Redesigning a minibinder against trafficking protein particle complex subunit 6A

The starting design is a 90-residue minibinder with four helices, modelled against trafficking protein particle complex subunit 6A from Boreoeutheria.

Target sequence: MADAALFEFLHTEMVAELWAPDPDAGSGGKKKSLSVLEGVGFRVGQALGERLPRETLAVREELDALKFLCKDLWAAMFQKHMDGLRTNHQGTYVLQDNSFPLLLTMGSGSQYLEEAPKFLAFTCGLLCGALHTLGFQSLVTASVTALPACKFQVVIQKS

Starting binder sequence: DEIDELLREFDELERRFRSRPARRFRRRQRRELRRFLRSASRAERREFIELYALIKDAFKETRNEHGDVDEKKLRKVVDRLVDFLLAQIQ

Backbone model:
């Protein structure tokens, strides 16, 4: 309980720096800041994928890696499991959290939906980095259907 | 005193987002944060406050002119954040 508040506070500070006005932002400075936050998430995810204890000692298949994300990684980060995991059985997975802690600070109004990417960039990187350590290259994108629910689309790349 | 300073930073962040539905959630979070910090050892509390300050400093620089990134600071953030997260799990 208290652990979620501590990390959420640190994460909110990272996001707040992306939200701050930048006189030169018109040339792409904001886009660069989002990729920096995603990059920090990626490196944290790599380290957690390597160092977290696993229920499964070996990750052999794609599904094993996705289960690690939904259970072990999510429990370590947010003290919960993801609410859903779906797949098209062709390398695309959708992970769902119906009440994602990092989005709870935004409220539920539609006026906050356009700011949601800033609150999801770190986590997209985190998932991607953890998968990379487990041996899978991926593309991770996030979407928000209704705050504070979100979905993470994970496309595992074959090459 | 140092706890009160950190809680003021929390309150400033809350003000920047100005969400009415989230205010009750953040008020409960604030209480939980304060409770944890008061129960933490002096060393644990200092480490958290230093990590917060490092994050604030490192990310302030990443939004500077041309988007230049201080890779040393970012690596420190990553290393310290990983250590922090792993310590919370035990």
């Amino acid at each position: 309980m208290a652990d979620a508040a501590l990390f959420e506070f640190l994460h909110t500070e990272m996001v707040a720096e992306l939200w701050a006005p930048d006189p030169d932002a018109g040339s792409g400075g904001k886009k660069k800041s989002l990729s920096v936050l995603e990059g920090v998430g990626f490196r944290v995810g790599q380290a957690l994928g390597e160092r977290l204890p696993r229920e499964t000692l070996a990750v052999r298949e794609e599904l094993d890696a996705l289960k690690f994300l939904c259970k072990d990684l999510w429990a370590a980060m947010f003290q919960k499991h993801m609410d859903g995991l779906r797949t098209n059985h062709q390398g695309t997975y959708v992970l769902q959290d119906n009440s994602f802690p990092l989005l709870l600070t935004m409220g539920s109004g539609s006026q906050y939906l356009e700011e949601a990417p800033k609150f999801l960039a770190f986590t997209c990187g985190l998932l991607c980095g953890a998968l990379h350590t487990l041996g899978f290259q991926s593309l991770v994108t996030a979407s928000v259907t209704a705050l504070p629910a979100c979905k993470f689309q994970v496309v595992i790349q074959k090459s | 005193d140092e706890i009160d300073e950190l809680l003021r930073e929390f309150d400033e962040l809350e003000r920047r987002f100005r969400s009415r539905p989230a205010r009750r959630f953040r008020r409960r979070q604030r209480r939980e944060l304060r409770r944890f910090l008061r129960s933490a050892s002096r060393a644990e509390r200092r480490e958290f406050i230093e990590l917060y300050a490092l994050i604030k400093d490192a990310f302030k620089e990443t939004r500077n002119e041309h988007g230049d990134v201080d890779e040393k600071k970012l690596r420190k953030v990553v290393d310290r954040l990983v250590d922090f997260l792993l310590a919370q799990i035990q």

The binder's first three helices gather around the target's N-terminal helix, covering the hydrophobic side chains L6, F9, L10 and M14. Its fourth helix lies against target F7, V40, V44, L48 and M77. Salt bridges join binder R63 to target E17 and binder D83 to target R51. All structures and effects described here come from computation, not from experiment. Each mutant is built on the baseline, meaning the best design so far, and every change refers to a binder residue.

Combining L33Q, F36M and R63M yields a binder predicted to grip the target less firmly than the baseline. In helix 2, Q33 still meets target F9, and M36 touches target A5, L6 and F9. In helix 3, methionine cannot keep the salt bridge that R63 makes with target E17, and it meets target S33 instead. Losing that charge pair may contribute, as may placing a polar amide against an aromatic ring.

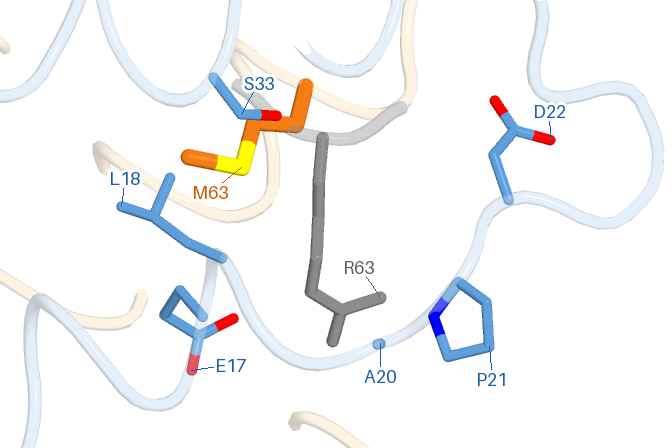
R63M near target E17, A20 and S33, with the old side chain gray, the new one orange and target residues blue. The close-ups each come from a single predicted structure, whose polar contacts are dashed; the text goes by what most predictions agree on, which may be fewer bonds.

Following K56R and Q88I, the modelled complex shows impaired binding. Position 56, in helix 3, trades contact with target E13 for E17, while I88, in helix 4, reaches target D3, an acidic partner ill suited to isoleucine. Binder Q29 also loses its hydrogen bond to target E8. The starting design remains the baseline.

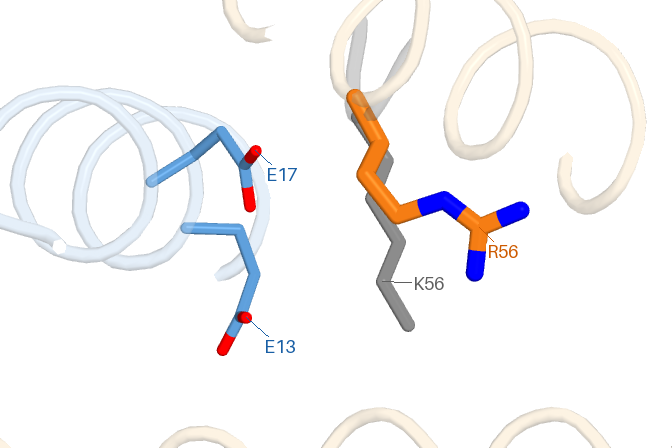
K56R with target E13 and E17.

With L6V, A22M and E65K, the binder is expected to bind more tightly. The loop residue M22 rests against target W19, whereas alanine touched target T105, and a flexible, nonpolar methionine is a plausible partner for a tryptophan ring. V6, in helix 1, gives up contact with target F9, and K65, in helix 3, has no lasting partner. The binder also repositions, bringing its L13 from target F9 and T12 toward A16 and E17, so no single change can be credited. This mutant becomes the baseline.

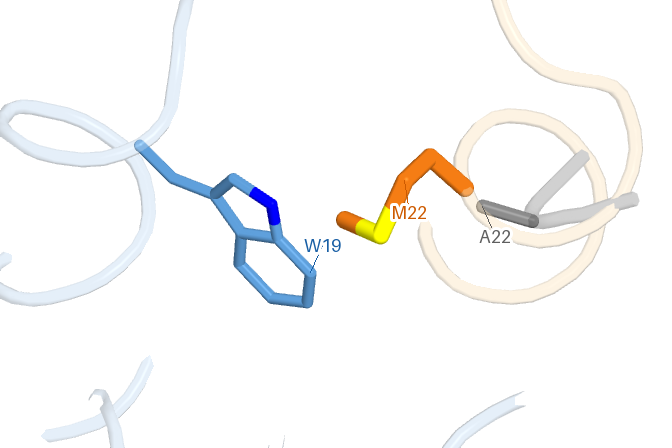
A22M with target W19, the old binder superposed on the new pose.

The pair M22Q and R24Q is predicted to be favorable for binding. Position 22 loses its contact with target W19, and position 24, in helix 2, formerly grazed target Q111 and Y112. Neither glutamine holds a steady contact, so local interactions do not explain the gain. It may come from another shift, which returns binder V6, F10 and L13 to target F9. Both changes are carried into the new baseline.

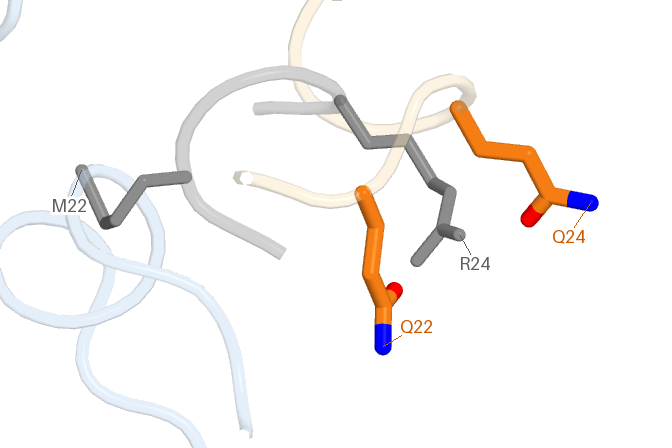
M22Q and R24Q, with the old binder superposed on the new pose and no target residue near enough to draw.

The F48Y/K60R mutant, altered twice in helix 3, shows reduced binding in the model. Y48 keeps the same target neighbors as phenylalanine, L6, F9 and L10, but brings a hydroxyl into a nonpolar patch, where it is probably costly to bury. R60 loses the lysine's marginal contact with target E17. The binder moves, drawing its V6, F10 and L13 off target F9, and the changes are dropped.

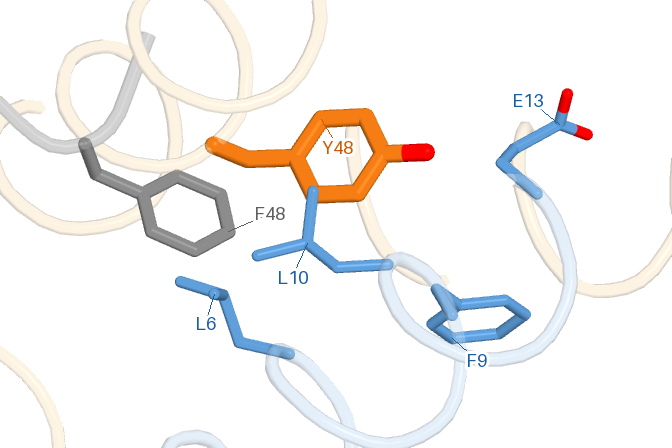
F48Y among target L6, F9, L10 and E13.

Making F48Y, Y52M and K60R together gives a binder whose predicted grip is weaker than the baseline's. Y48 again faces the nonpolar patch, and R60 only brushes target E17. Binder Y52, in helix 3, has a ring against target F9 and a hydrogen bond to target E13. Methionine stays near target L10 and E13 but supplies neither interaction.

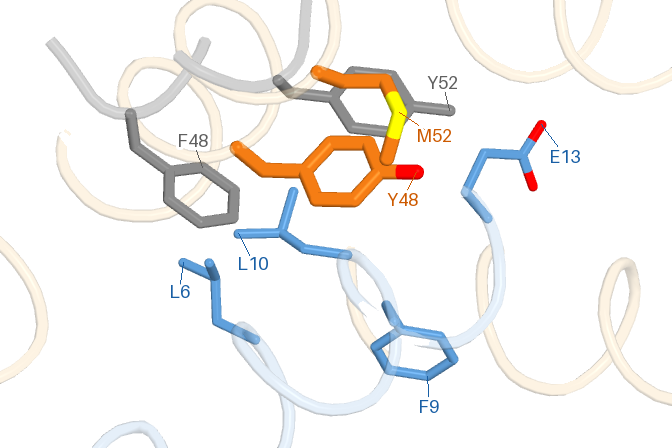
F48Y and Y52M with target L6, F9, L10 and E13.

After F36Q and R63G, computed binding is impaired. Q36 exchanges a hydrophobic contact with target L6 for a hydrogen bond to the backbone of target A4 and contact with F9. The likely larger cost is at position 63. In this baseline the arginine engages both the charge and the backbone of target E17 and lies against L18 and A20. Glycine loses all of this and is also a poor helix former.

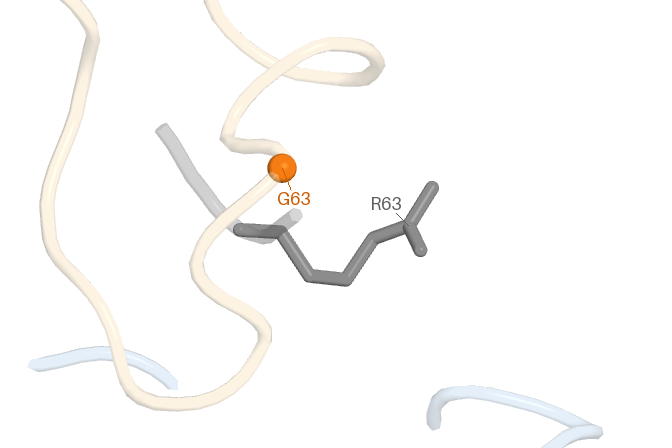
R63G, with the old binder superposed on the new pose and no target residue within drawing range.

Given F48Y, Y52M and Q88M, the binder is expected to hold the target less tightly. M88 reaches target D3, but M52 again lacks the hydrogen bond to target E13, and helix 1 again leaves target F9. Tyrosine at position 48 has now fared worse in several combinations, which suggests, without proving, that phenylalanine suits this site better.

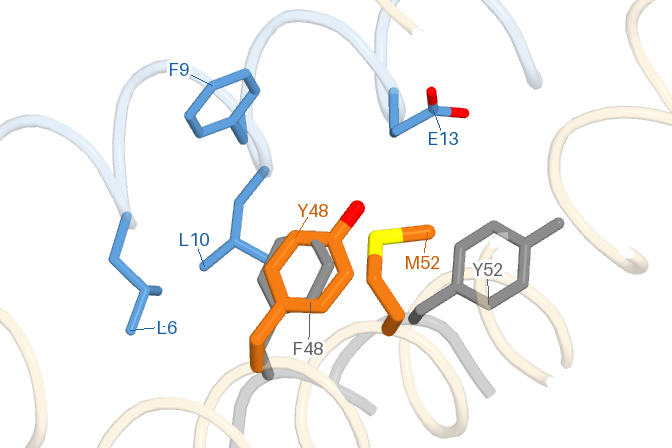
F48Y and Y52M beside target L6, F9, L10 and E13, the old binder superposed on the new pose.

L13K together with V78W is computed to be unfavorable. K13, in helix 1, forms salt bridges with target E13 and E17, but surrenders the leucine's contacts with target F9 and T12, while binder R16 loses its own bridge to E13. In helix 4, W78 keeps target V40 and R43 but loses V44, perhaps because it is too bulky to sit as valine does.

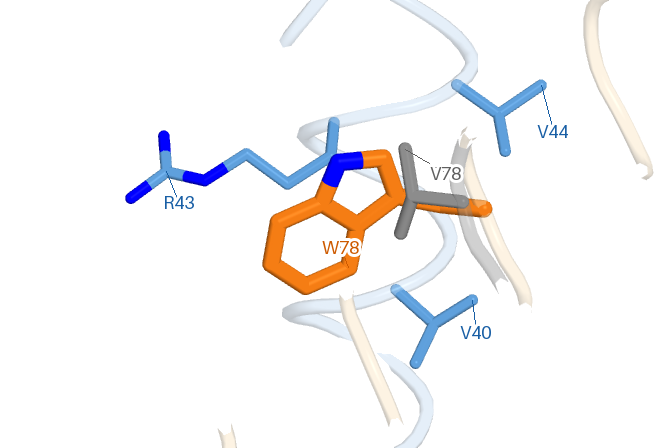
V78W with target V40, R43 and V44.

The Q29M/Q88M mutant shows greatly reduced predicted binding. Binder Q29, in helix 2, touches target A5 and hydrogen-bonds to E8. Methionine lies against target E8 and F9 but cannot donate that bond, and M88 again meets target D3. The binder's loop also loses its hold on target M106, including a backbone hydrogen bond from R20. These polar losses plausibly outweigh the added packing.

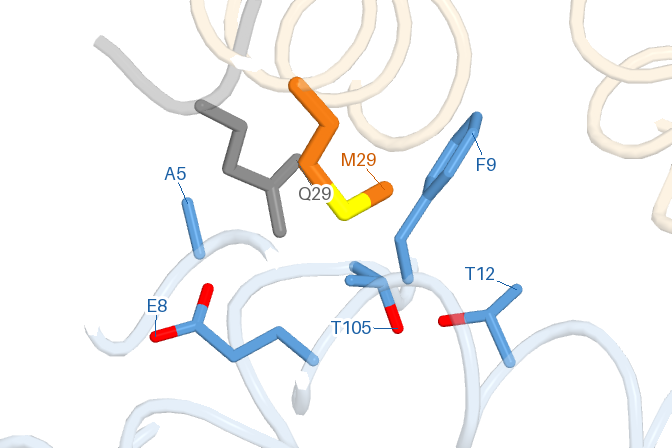
Q29M among target A5, E8, F9, T12 and T105.

E32K and H66V yield a binder expected to grip less firmly. Binder E32, in helix 2, sits near the like charge of target D3, so reversing its charge might seem helpful. However, it also hydrogen-bonds to the backbone of target A4 and A5, as an acidic side chain capping the start of a helix does. Lysine loses these bonds and meets target F9 instead. The loop residue V66 drops the histidine's faint contacts.

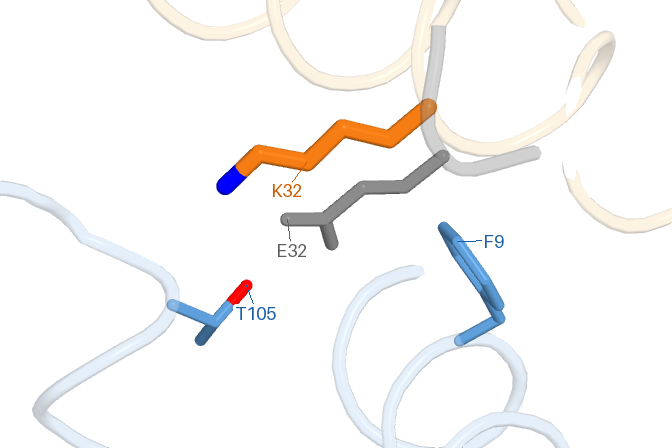
E32K with target F9 and T105, the old binder superposed on the new pose.

Following P21L, Q22M and R26Y, the modelled complex binds less well. In the loop, L21 reaches target Q111 and Y112, and M22 reaches Y112 and E115. Y26, in helix 2, meets target T12 and A16. Despite these additions, the proline's contact with target T105 is gone, and helix 1 slips off target F9. New contacts may count for little when they displace established ones.

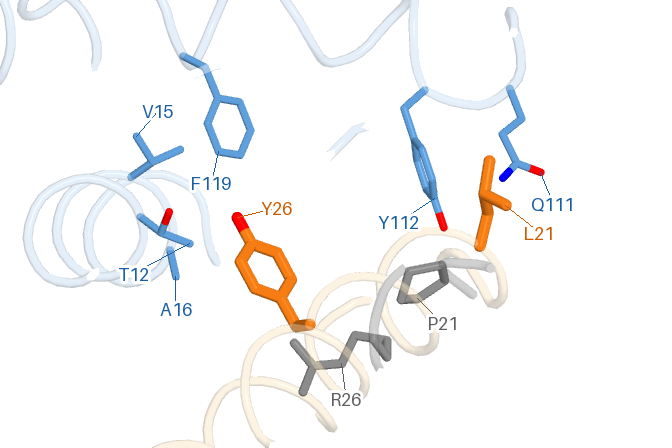
P21L and R26Y with target T12, V15, A16, Q111, Y112 and F119, the old binder superposed on the new pose.

With F10V, P21S and E32I, the binder is predicted to bind far less tightly. V10, in helix 1, still touches target F9, but with a much smaller side chain, and binder V6 and L13 lose that partner. S21 gives up target T105. I32 retains target A5 but cannot hydrogen-bond to the backbone, which again points to a capping role for the glutamate.

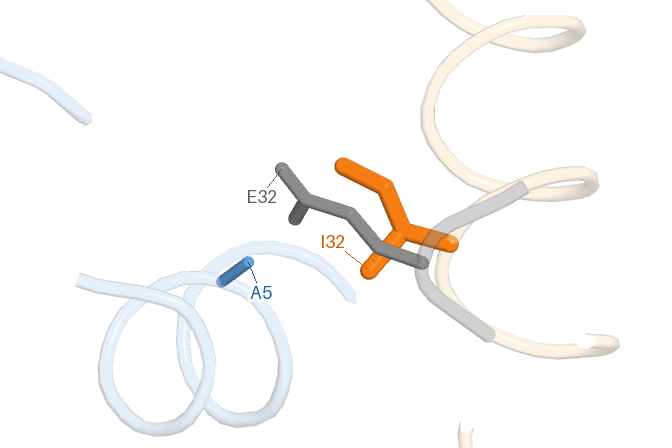
E32I beside target A5, the old binder superposed on the new pose.

The combination of F25I, R63G and L85I is unfavorable for predicted binding. I25, in helix 2, keeps contact with target L104. I85, in helix 4, keeps target M77 but trades F7 for L48. These are conservative changes, so the loss of the R63 interactions around target E17 is a likely contributor, though it is not tested alone.

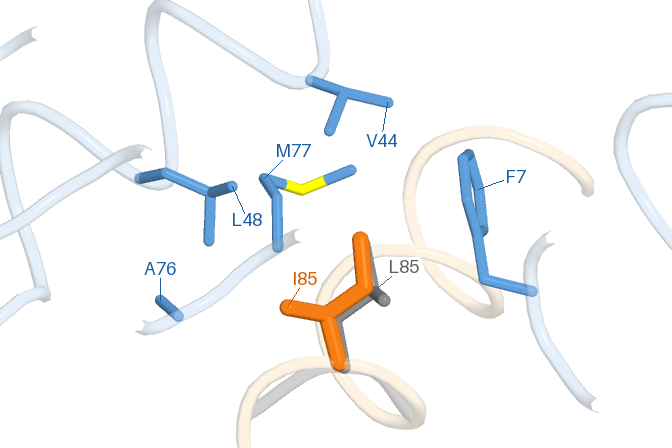
L85I among target F7, V44, L48, A76 and M77.

The K56R/R63G mutant shows reduced computed binding. R56 now forms salt bridges with target E13 and E17, whereas the lysine simply rested against E13. G63 only skims target E17 and L18. A positive charge supplied from elsewhere apparently does not replace the packing and backbone hydrogen bond of R63.

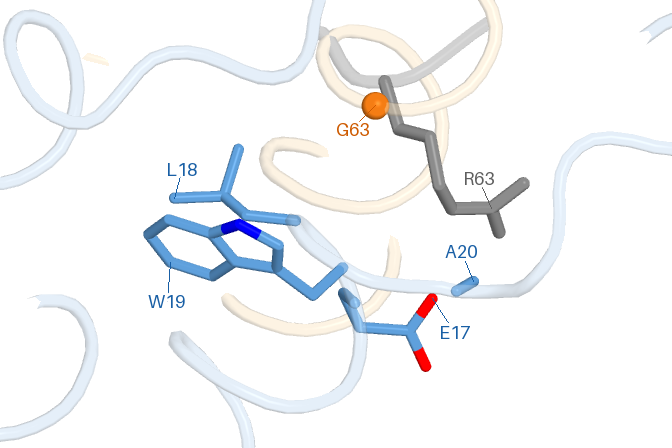
R63G with target E17, L18, W19 and A20.

The best design overall is therefore the M22Q/R24Q mutant, which differs from the start by L6V, A22Q, R24Q and E65K. It is predicted to bind far better than the starting design, and its interface is modelled with confidence.

Final binder sequence: DEIDEVLREFDELERRFRSRPQRQFRRRQRRELRRFLRSASRAERREFIELYALIKDAFKETRNKHGDVDEKKLRKVVDRLVDFLLAQIQ

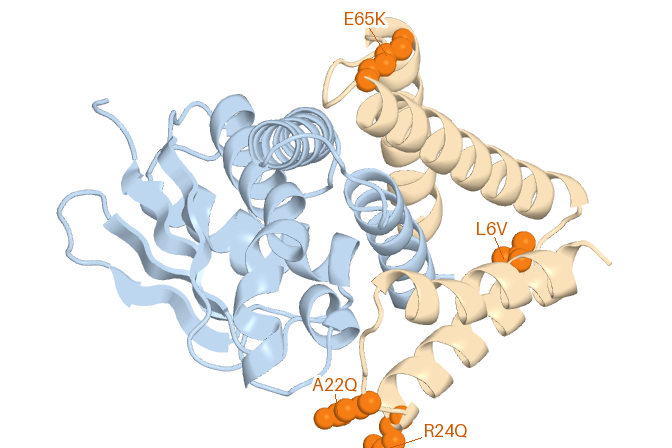
The final complex, with the target pale blue, the binder pale orange and side chains that differ from the start as orange spheres.

The predictions favor a binder that covers the target's N-terminal helix with hydrophobic side chains. Binder V6, F10, L13 and L33 surround target F9, while F48 and Y52 span F9 and L10. Along helix 4, aliphatic residues such as V78 and L85 suit the surface formed by target F7, V40, V44 and M77. Around these patches, the models favor specific polar partners: glutamine at binder position 29 for target E8, glutamate at 32 for the backbone of A4 and A5, tyrosine at 52 for E13, and arginine at 63 for E17. Proline at 21 is retained beside target T105, while positions 22 and 24 need no direct contact. Because the changes come in groups, these individual preferences remain inferences. On that evidence, the things to avoid are a hydroxyl at 48, a bulky ring at 78, removal of R63, and trading established hydrogen bonds for extra hydrophobic contact.